The target was the circadian clock protein KaiB from Pseudomonadota: MTSDAAVPIPDPGRYKLCLFVTGSTPRSARAIENMQKICDENLHGRYDLEIIDVYENPEATRDLQIIATPTLVKILPEPLRRIIGDLSDKERVLAGLNLAPVGAAHNRSK

The starting binder was a nanobody (VHH): QVQLQESGGGLVQPGGSLRLSCAASGTFFGLIYMGWYRQAPGKERELVASISNSGRTSYAESVEGRFTISRDNVKNTLYLQMNSLKPEDTAMYYCRDLLSGSWGQGTQVTVSS

This is the structural model for those sequences.
């Protein structure tokens, strides 16, 4: 992912996101693809997305009470939010993550 | 829960260097996003640097090029290398696990002649 250092936005800064998946399955692949598209189209490079395979990180799922995968967690901006599922419904994902807060503005000429 | 303990603060002259450490312990480990925050007197706590478990870093503009965040997964330790220190860097520095929201107790950094 590209750095977003060239166009500072006077809103809450970079999103810190975590997508929990189980192994290299078609469901995991769809969730990753769906989330990547949503981030690219709506956050304009101002995000970090970590993909966490629960087979490789079982303590994180236990301690974070991840009961289903795929699950997306927005860590920053606060508050922490969770979306369960393969993230195929873009409008539901954006609404659940509050990724377009009231008063947000686009600073680009496009 | 994760417990965080900072060390390495102290008094240093302008232009000097310090290395802060944050030891993580407890029943949770999966420190997906870790960060260093600082709070100068009379100011709000601000994020200075962050690092993900895959090694992606980000920095506040005021410290970019002078500070380096890193982590040692064998020791479960987060580091902040602070070079070219300025009086404006004087603050209490806090380690944070961003996912759990847990804070360390803080370590004081004072930059003065």
């Amino acid at each position: 992912m590209t750095s977003d250092a060239a166009v500072p936005i006077p809103d809450p800064g970079r999103y810190k996101l975590c997508l929990f998946v189980t192994g290299s399955t078609p469901r995991s692949a769809r969730a990753i693809e769906n989330m990547q598209k949503i981030c690219d189209e709506n956050l304009h490079g101002r995000y970090d997305l970590e993909i966490i395979d629960v087979y490789e990180n079982p303590e994180a799922t236990r301690d974070l009470q991840i009961i289903a995968t795929p699950t997306l967690v927005k860590i920053l901006p606060e508050p922490l939010r969770r979306i369960i599922g393969d993230l195929s419904d873009k409008e539901r994902v954006l609404a659940g993550l509050n990724l377009a807060p009231v008063g947000a503005a686009h600073n680009r000429s496009k | 829960q994760v417990q965080l303990q900072e060390s390495g603060g102290g008094l240093v002259q302008p232009g000097g260097s310090l290395r802060l450490s944050c030891a993580a312990s407890g029943t949770f480990f999966g420190l997906i996003y870790m960060g260093w925050y600082r709070q100068a007197p009379g100011k709000e706590r601000e994020l200075v640097a962050s690092i993900s478990n895959s090694g992606r870093t980000s920095y506040a503009e005021s410290v970019e090029g002078r500070f380096t965040i890193s982590r040692d997964n064998v020791k479960n330790t987060l580091y902040l290398q602070m070079n070219s220190l300025k009086p404006e860097d004087t603050a209490m520095y806090y380690c944070r696990d961003l996912l759990s929201g847990s804070w360390g107790q803080g370590t004081q950094v004072t930059v003065s002649s």

The site spanned the target's strand residues Lys16, Cys18, Asp48, Glu50, Ile52 and Ile75, helical residues Glu59, Ala60, Asp63 and Leu64, and loop residue Glu78. In the starting design, CDR1 lay against the helical and strand surfaces, CDR2 hydrogen-bonded to Lys16 and Glu50, and CDR3 covered Leu64 and Ile75 and formed a salt bridge with Glu78. Numbering is sequential along each chain and follows no antibody scheme. All structures, and the effect of every edit, were computed rather than measured.

## Variant 1

With aspartate in place of Phe28 in the binder's CDR1, predicted affinity decreased, and the starting design was kept. The ring had rested on the target's Glu59, Ala60 and Asp63, whereas the variant had no reliable binding mode. A carboxylate probably suited this acidic patch poorly.

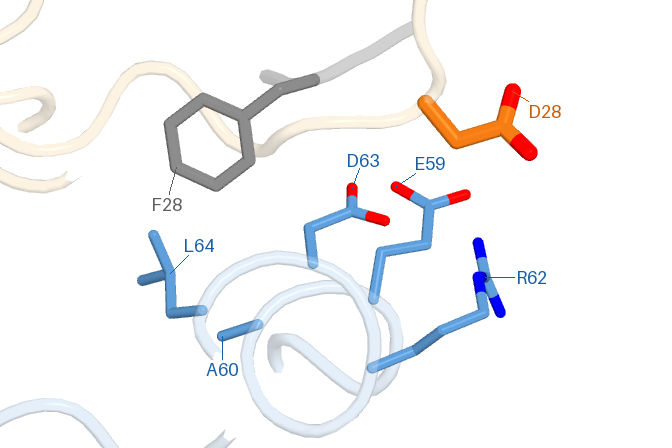
Aspartate in place of Phe28 near target Glu59, Ala60 and Asp63, with the old side chain gray, the new one orange and target residues blue. Here and below, any dashes link polar atoms that lie close in one sampled model; the discussion ignores those that don't recur across predictions.

## Variant 2

Valine in place of the binder's Leu98, in CDR3, came out far behind in the prediction and was dropped. Leucine had contacted the target's Ile75, but the variant could not be placed with confidence. Valine, though also hydrophobic, may have been too short to reach.

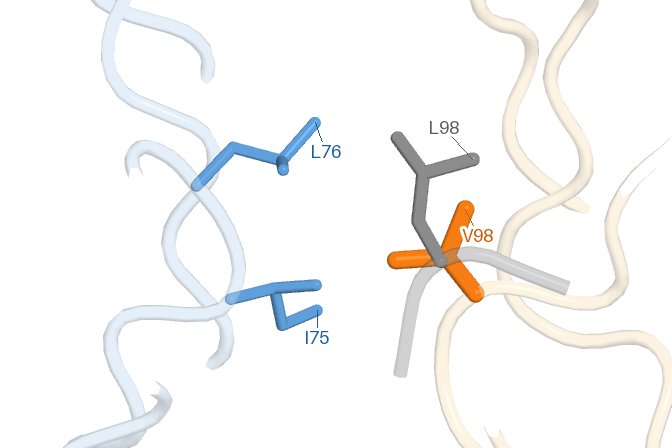
Valine in place of Leu98, with target Ile75 and Leu76.

## Variant 3

Isoleucine in place of Asn53 in the binder's CDR2 increased predicted affinity, giving a new best design so far. Asparagine had only grazed the target's Glu50. Isoleucine packed against Cys18, Ile52 and Ala60, and its backbone hydrogen-bonded to Glu50, suggesting that it filled an underused nonpolar patch. The binder also shifted: its Ile32 moved from the target's Ile52 to Glu59 and Ala60, its Phe29 reached Arg62, and its Leu99 left Ile75.

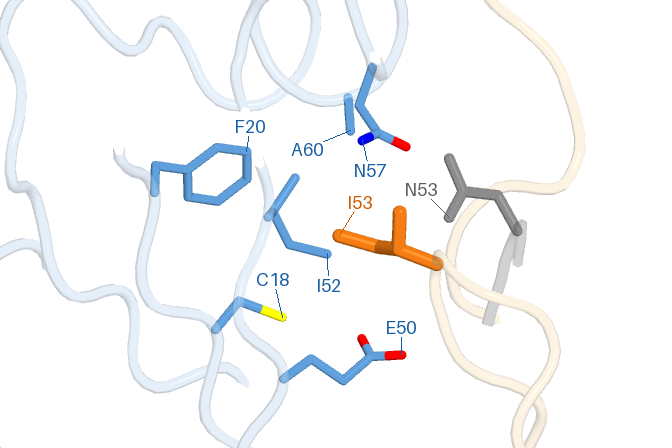
Isoleucine in place of Asn53 near target Cys18, Glu50, Ile52 and Ala60, with the old binder laid onto the new pose.

## Variant 4

Methionine in place of the binder's Leu98 came out behind in the prediction and was not kept. The longer side chain retained the target's Ile75 and added Leu76, so the contacts did not explain the decrease.

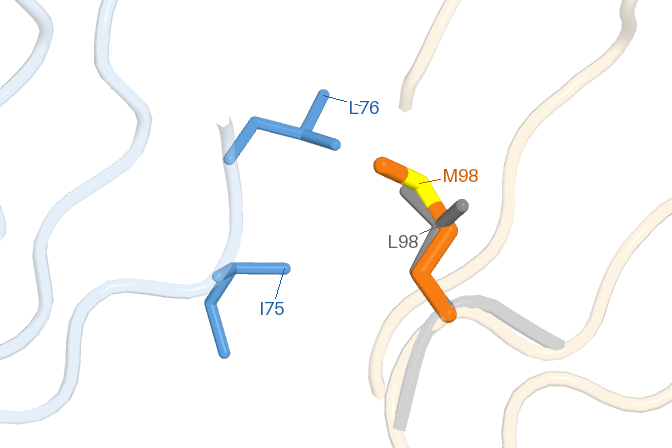
Methionine in place of Leu98, with target Ile75 and Leu76.

## Variant 5

The binder received aspartate in place of both Ser52 and Ser58 in CDR2, and asparagine in place of Leu99 in CDR3. Predicted affinity decreased sharply, and the set was discarded. The serines had hydrogen-bonded to the target's Glu50 and Lys16, respectively, and the leucine had covered Leu64. No dependable pose remained. Repulsion from Glu50 or lost hydrophobic contact could have contributed, but the edits were not separable here.

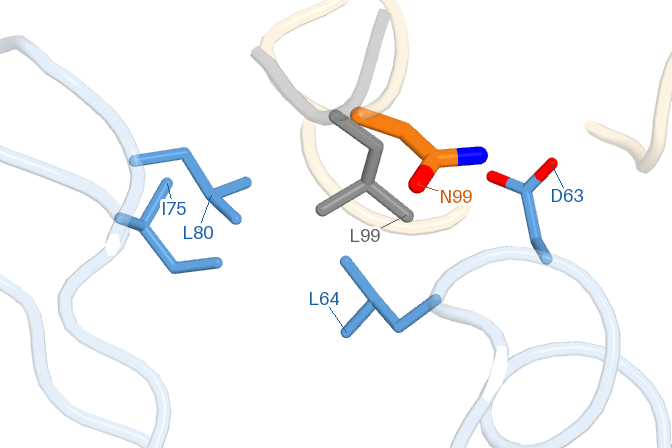
Asparagine in place of Leu99 near target Leu64 and Ile75, with the variant laid onto the earlier design's pose.

## Variant 6

Phenylalanine in place of Ile32 in the binder's CDR1 came out ahead in the prediction and joined Ile53 in the best design so far. Both side chains lay on the target's Glu59 and Ala60, although the broader ring may have covered them better. Elsewhere, the binder's Ser50 gained a hydrogen bond to the target's Lys16, and its Leu99 regained Ile75.

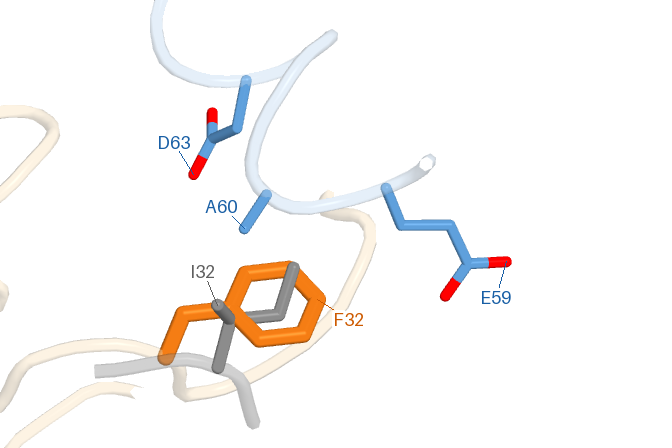
Phenylalanine in place of Ile32, with target Glu59, Ala60 and Asp63.

## Variant 7

Methionine in place of the binder's Leu98, now alongside Phe32, produced a large decrease in predicted affinity and was set aside. Leucine already reached the target's Ile75 and Leu76, so methionine added no partner. The binder's Ser50 lost its hydrogen bond to Lys16, but the contacts gave little account of so large a drop.

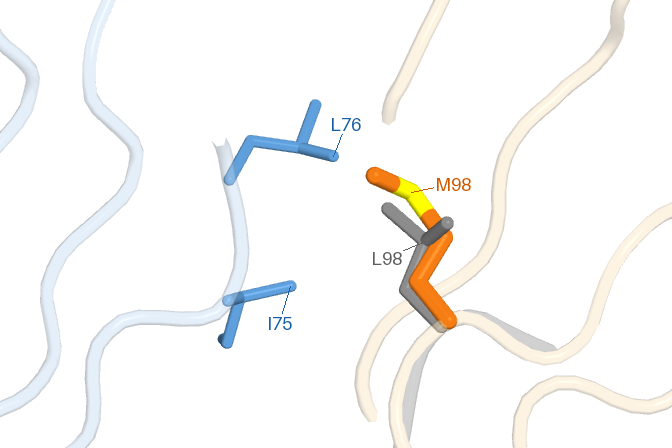
Methionine in place of Leu98, beside target Ile75 and Leu76.

## Variant 8

With serine in place of the binder's Ile53, the design fell far behind in the prediction, and isoleucine stayed. Packing against the target's Ile52 and Ala60 gave way to an uncertain pose. A small polar side chain presumably left this nonpolar patch unfilled.

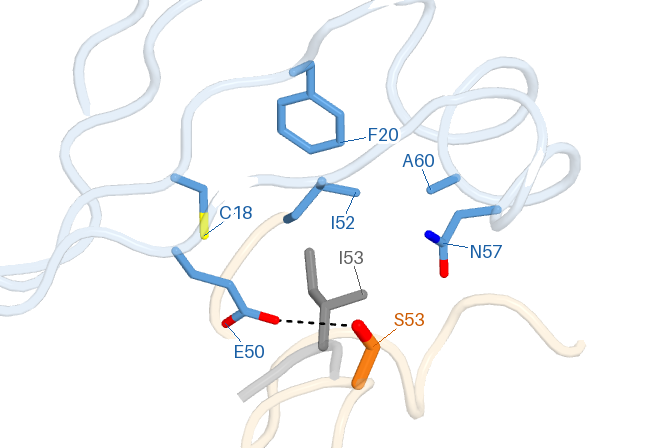
Serine in place of Ile53, with target Cys18, Glu50, Ile52 and Ala60.

## Variant 9

Glutamate in place of Gly101 in the binder's CDR3 decreased predicted affinity and was not retained. Glycine had no consistent partner, while glutamate touched the target's Leu80. The pose shifted, bringing the binder's Phe32 onto the target's Ile52, Asn57 and Leu64, but the binder's Ile53 lost Ile52 and Glu50, and its Phe29 lost Arg62. These losses may have outweighed the gains.

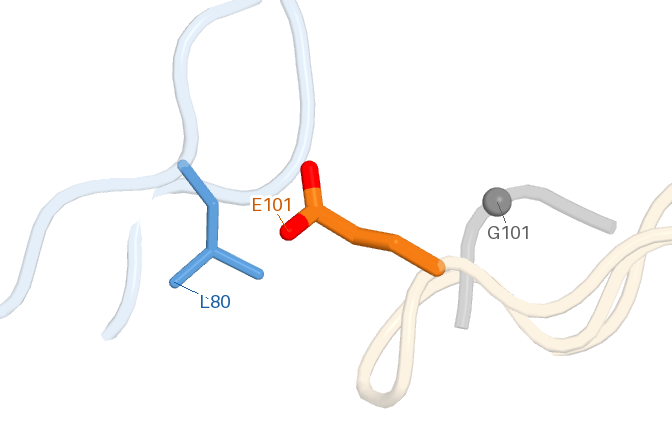
Glutamate in place of Gly101, with target Leu80.

## Variant 10

Predicted affinity decreased steeply with arginine in place of Gly55 in the binder's CDR2, so glycine remained. It had just brushed the target's Glu50, and arginine found no lasting partner. The binder's Phe32 gained contacts, but its Ile53 lost the target's Glu50, Ile52 and Ala60. Glycine's flexibility may have allowed the loop shape that seated Ile53.

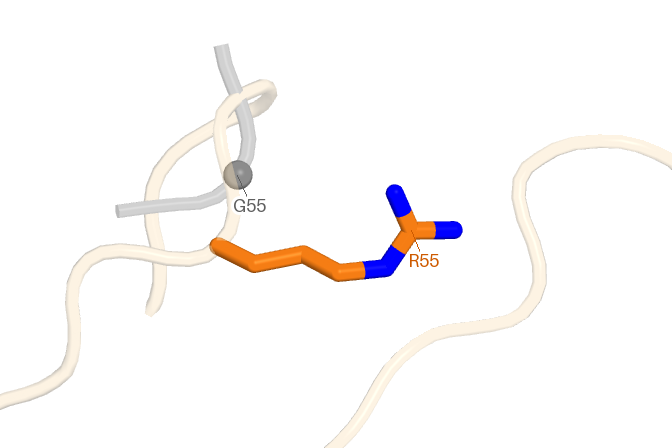
Arginine in place of Gly55, with no target residue close enough to be drawn.

## Variant 11

This binder carried phenylalanine in place of Ile53, isoleucine in place of Ser58 and methionine in place of Leu99. It came out far behind in the prediction and was dropped. The original residues had engaged both the target's hydrophobic surface and Lys16, whereas the variant had no well-defined pose. Isoleucine could not replace serine's hydrogen bond to Lys16, though no single edit could be blamed.

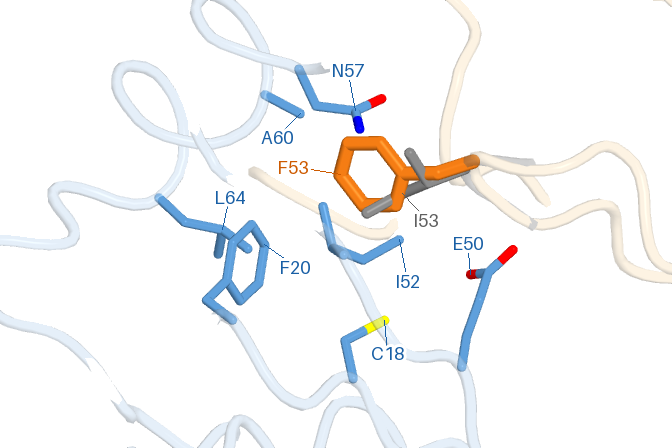
Phenylalanine in place of Ile53 near target Phe20, Ile52 and Ala60, with the variant laid onto the earlier design's pose.

## Variant 12

Tyrosine in place of Phe32, glutamate in place of Tyr33 and methionine in place of Ile53 together greatly decreased the binder's predicted affinity, and none was kept. In a shifted pose, Tyr32 lay on the target's Phe20, Ile52 and Leu64 instead of Glu59 and Ala60. The binder's Glu33 formed a salt bridge with Lys16 but lacked the old ring's contact with Cys18, and Met53 scarcely reached the target's Ile52. The binder's Ser50 and Ser58 both lost their bonds to Lys16. The new contacts apparently did not compensate.

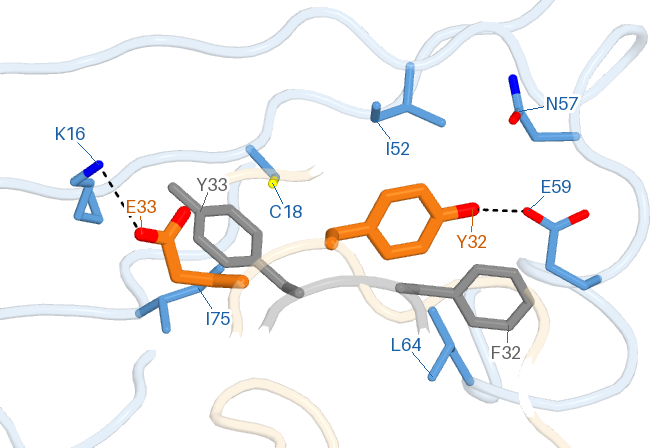
Tyrosine in place of Phe32 and glutamate in place of Tyr33, with target Lys16, Cys18, Ile52, Leu64 and Ile75.

## Variant 13

A binder with threonine in place of Ser52, lysine in place of Arg56 and tyrosine in place of Leu99 finished far behind in the prediction and was discarded. These positions had respectively engaged the target's Glu50, the Leu49 backbone, and Leu64 with Ile75. Although the CDR2 edits were chemically conservative, no convincing pose emerged, and the cause remained unresolved.

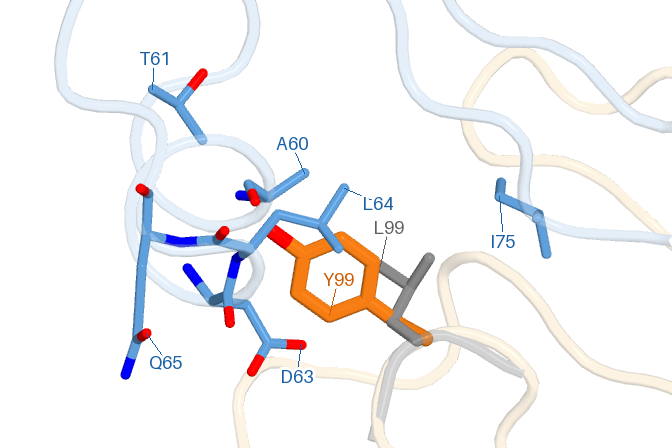
Tyrosine in place of Leu99 near target Asp63, Leu64 and Ile75, with the variant laid onto the earlier design's pose.

## Variant 14

The binder's next edits were threonine in place of Tyr33, tyrosine in place of Ser50 and arginine in place of Ile53. Predicted affinity decreased heavily, leaving the best design so far unchanged. The variant could not be docked reliably. It removed a ring from the target's Lys16, Cys18 and Ile75, added bulk beside Lys16, and introduced a charge where isoleucine had met Ile52 and Ala60. Any of these could have mattered.

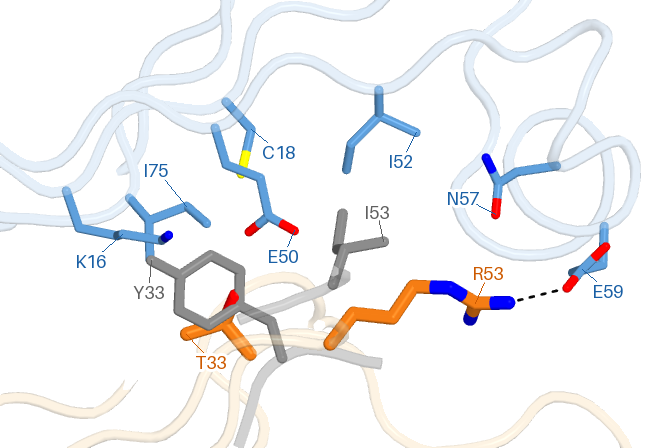
Arginine in place of Ile53 and threonine in place of Tyr33, with target Lys16, Cys18, Glu50, Ile52 and Ile75.

## Variant 15

Tryptophan in place of the binder's Ile53 came out far behind in the prediction and was not adopted. It preserved isoleucine's contacts, added the target's Phe20, Glu59 and Leu64, and hydrogen-bonded to Asn57. However, the binder's Phe29, Phe32 and Ser50 lost the target's Arg62, Ala60 and Lys16, respectively. The large ring may have made room at its neighbors' expense.

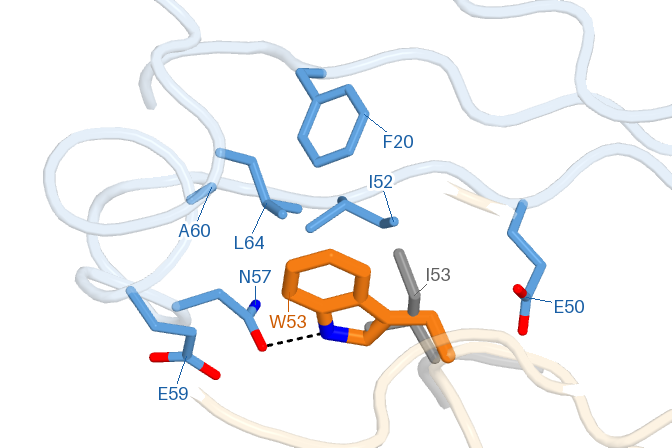
Tryptophan in place of Ile53, with target Phe20, Ile52, Asn57, Ala60 and Leu64.

## Variant 16

Phenylalanine in place of the binder's Ile53, this time alone, caused a large decrease in predicted affinity, so isoleucine was retained. The ring added the target's Cys18 and Phe20 to Ile52 and Ala60, but the backbone bond to Glu50 disappeared. The binder's Ser50 and Arg56 also lost hydrogen bonds. As with tryptophan, extra bulk appeared to disturb the surrounding interface.

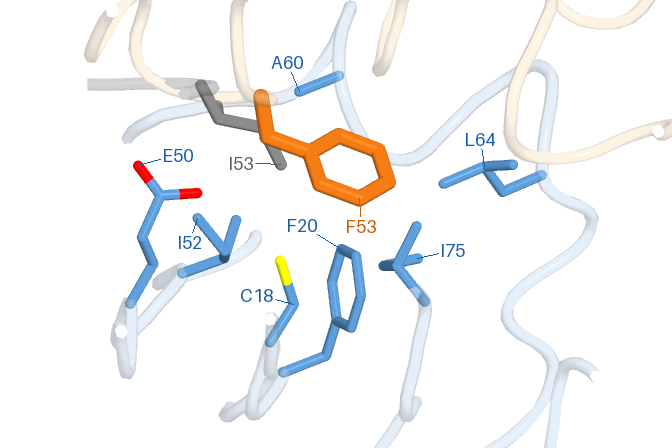
Phenylalanine in place of Ile53, with target Cys18, Phe20, Glu50, Ile52 and Ala60.

## Variant 17

On its own, aspartate in place of the binder's Ser52 fell far behind in the prediction and was dropped. Serine had hydrogen-bonded to the target's Glu50, while the variant lacked a credible pose. Exchanging a hydroxyl donor for a like charge was the probable cause, and this edit could have sufficed to explain variant 5.

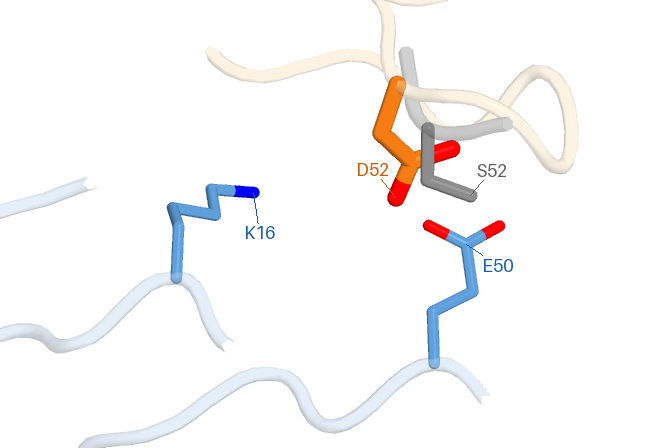
Aspartate in place of Ser52, with target Lys16 and Glu50.

## Variant 18

With aspartate in place of Ser58, methionine in place of Leu98 and glutamate in place of Gly101, the binder's predicted affinity increased. All three edits entered the best design so far.

Asp58 replaced a hydrogen bond to the target's Lys16 with a salt bridge, despite lying near the like-charged Asp48. The binder's Arg56 left the Leu49 backbone to pair with Asp48, perhaps offsetting that repulsion. Met98 kept the target's Ile75 and Leu76, and Glu101 hydrogen-bonded to the Leu80 backbone. The binder's Ser50 and Ile53 lost their hydrogen bonds. Met98 and Glu101 had each come out behind alone, and Asp58 was never tested singly, so the gain could be assigned only to the combination.

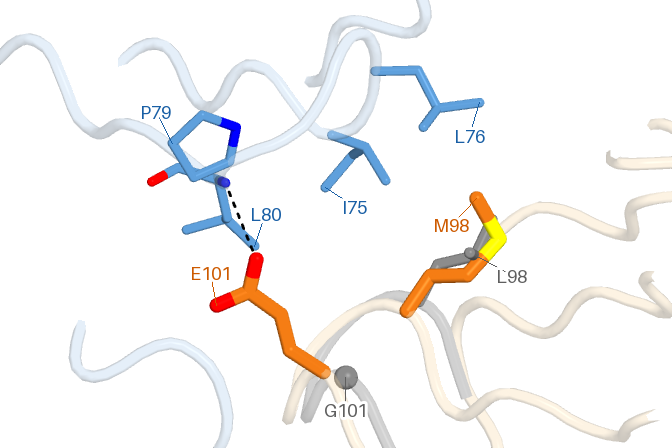
Methionine in place of Leu98 and glutamate in place of Gly101, with target Ile75, Leu76, Pro79 and Leu80.

## Variant 19

Methionine in place of the binder's Leu99 came out behind in the prediction and was not kept. It extended the contact with the target's Leu64 to Val73 and Ile75, but the binder's Phe29 lost Arg62 and its Ile53 lost Ala60. The longer chain may have loosened the fit along the helical surface.

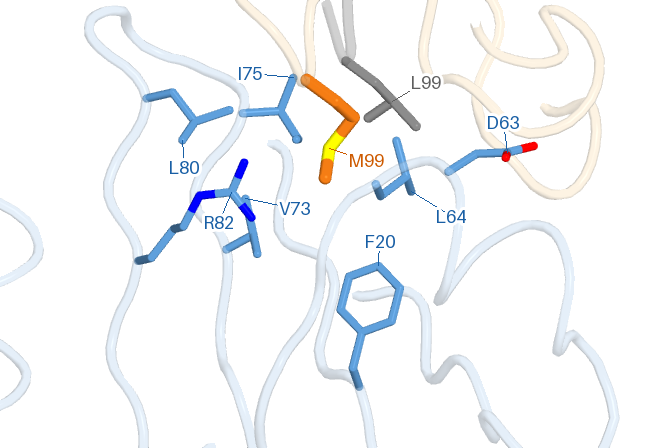
Methionine in place of Leu99, with target Leu64, Val73 and Ile75.

## The resulting design

The overall best was variant 18: QVQLQESGGGLVQPGGSLRLSCAASGTFFGLFYMGWYRQAPGKERELVASISISGRTDYAESVEGRFTISRDNVKNTLYLQMNSLKPEDTAMYYCRDMLSESWGQGTQVTVSS

It carried Phe32, Ile53, Asp58, Met98 and Glu101, had a confidently modelled interface, and came out far ahead of the starting design in the prediction.

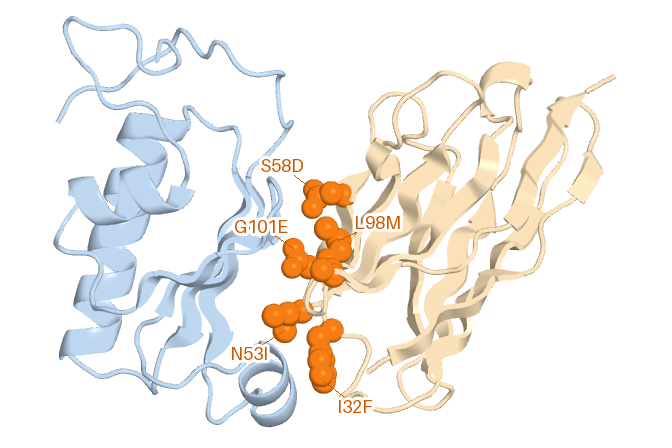
The whole final complex, with the target pale blue, the binder pale orange and side chains differing from the start as orange spheres.

The predictions favored hydrophobic packing bordered by matched polar groups. On the binder, this meant aromatic Phe29 and Phe32 over the target's helical Glu59 to Asp63, Tyr33 on Cys18 and Ile75, and a medium-sized, branched hydrophobic residue at position 53 against Ile52 and Ala60. In CDR3, leucine at 99 covered the target's Leu64, while position 98 suited a side chain long enough for Ile75 and Leu76: leucine, or methionine when accompanied by Asp58 and Glu101. The binder's Ser52 and Ser54 supplied hydroxyls to the target's Glu50, and its Arg56, Asp58 and Arg96 paired with Asp48, Lys16 and Glu78, respectively.

The predictions disfavored aspartate at binder positions 28 and 52, which faced acidic target residues, as well as serine or large rings at 53, arginine at 55, valine at 98 and methionine at 99. Extra contacts at one position often brought no predicted gain when established contacts elsewhere were lost.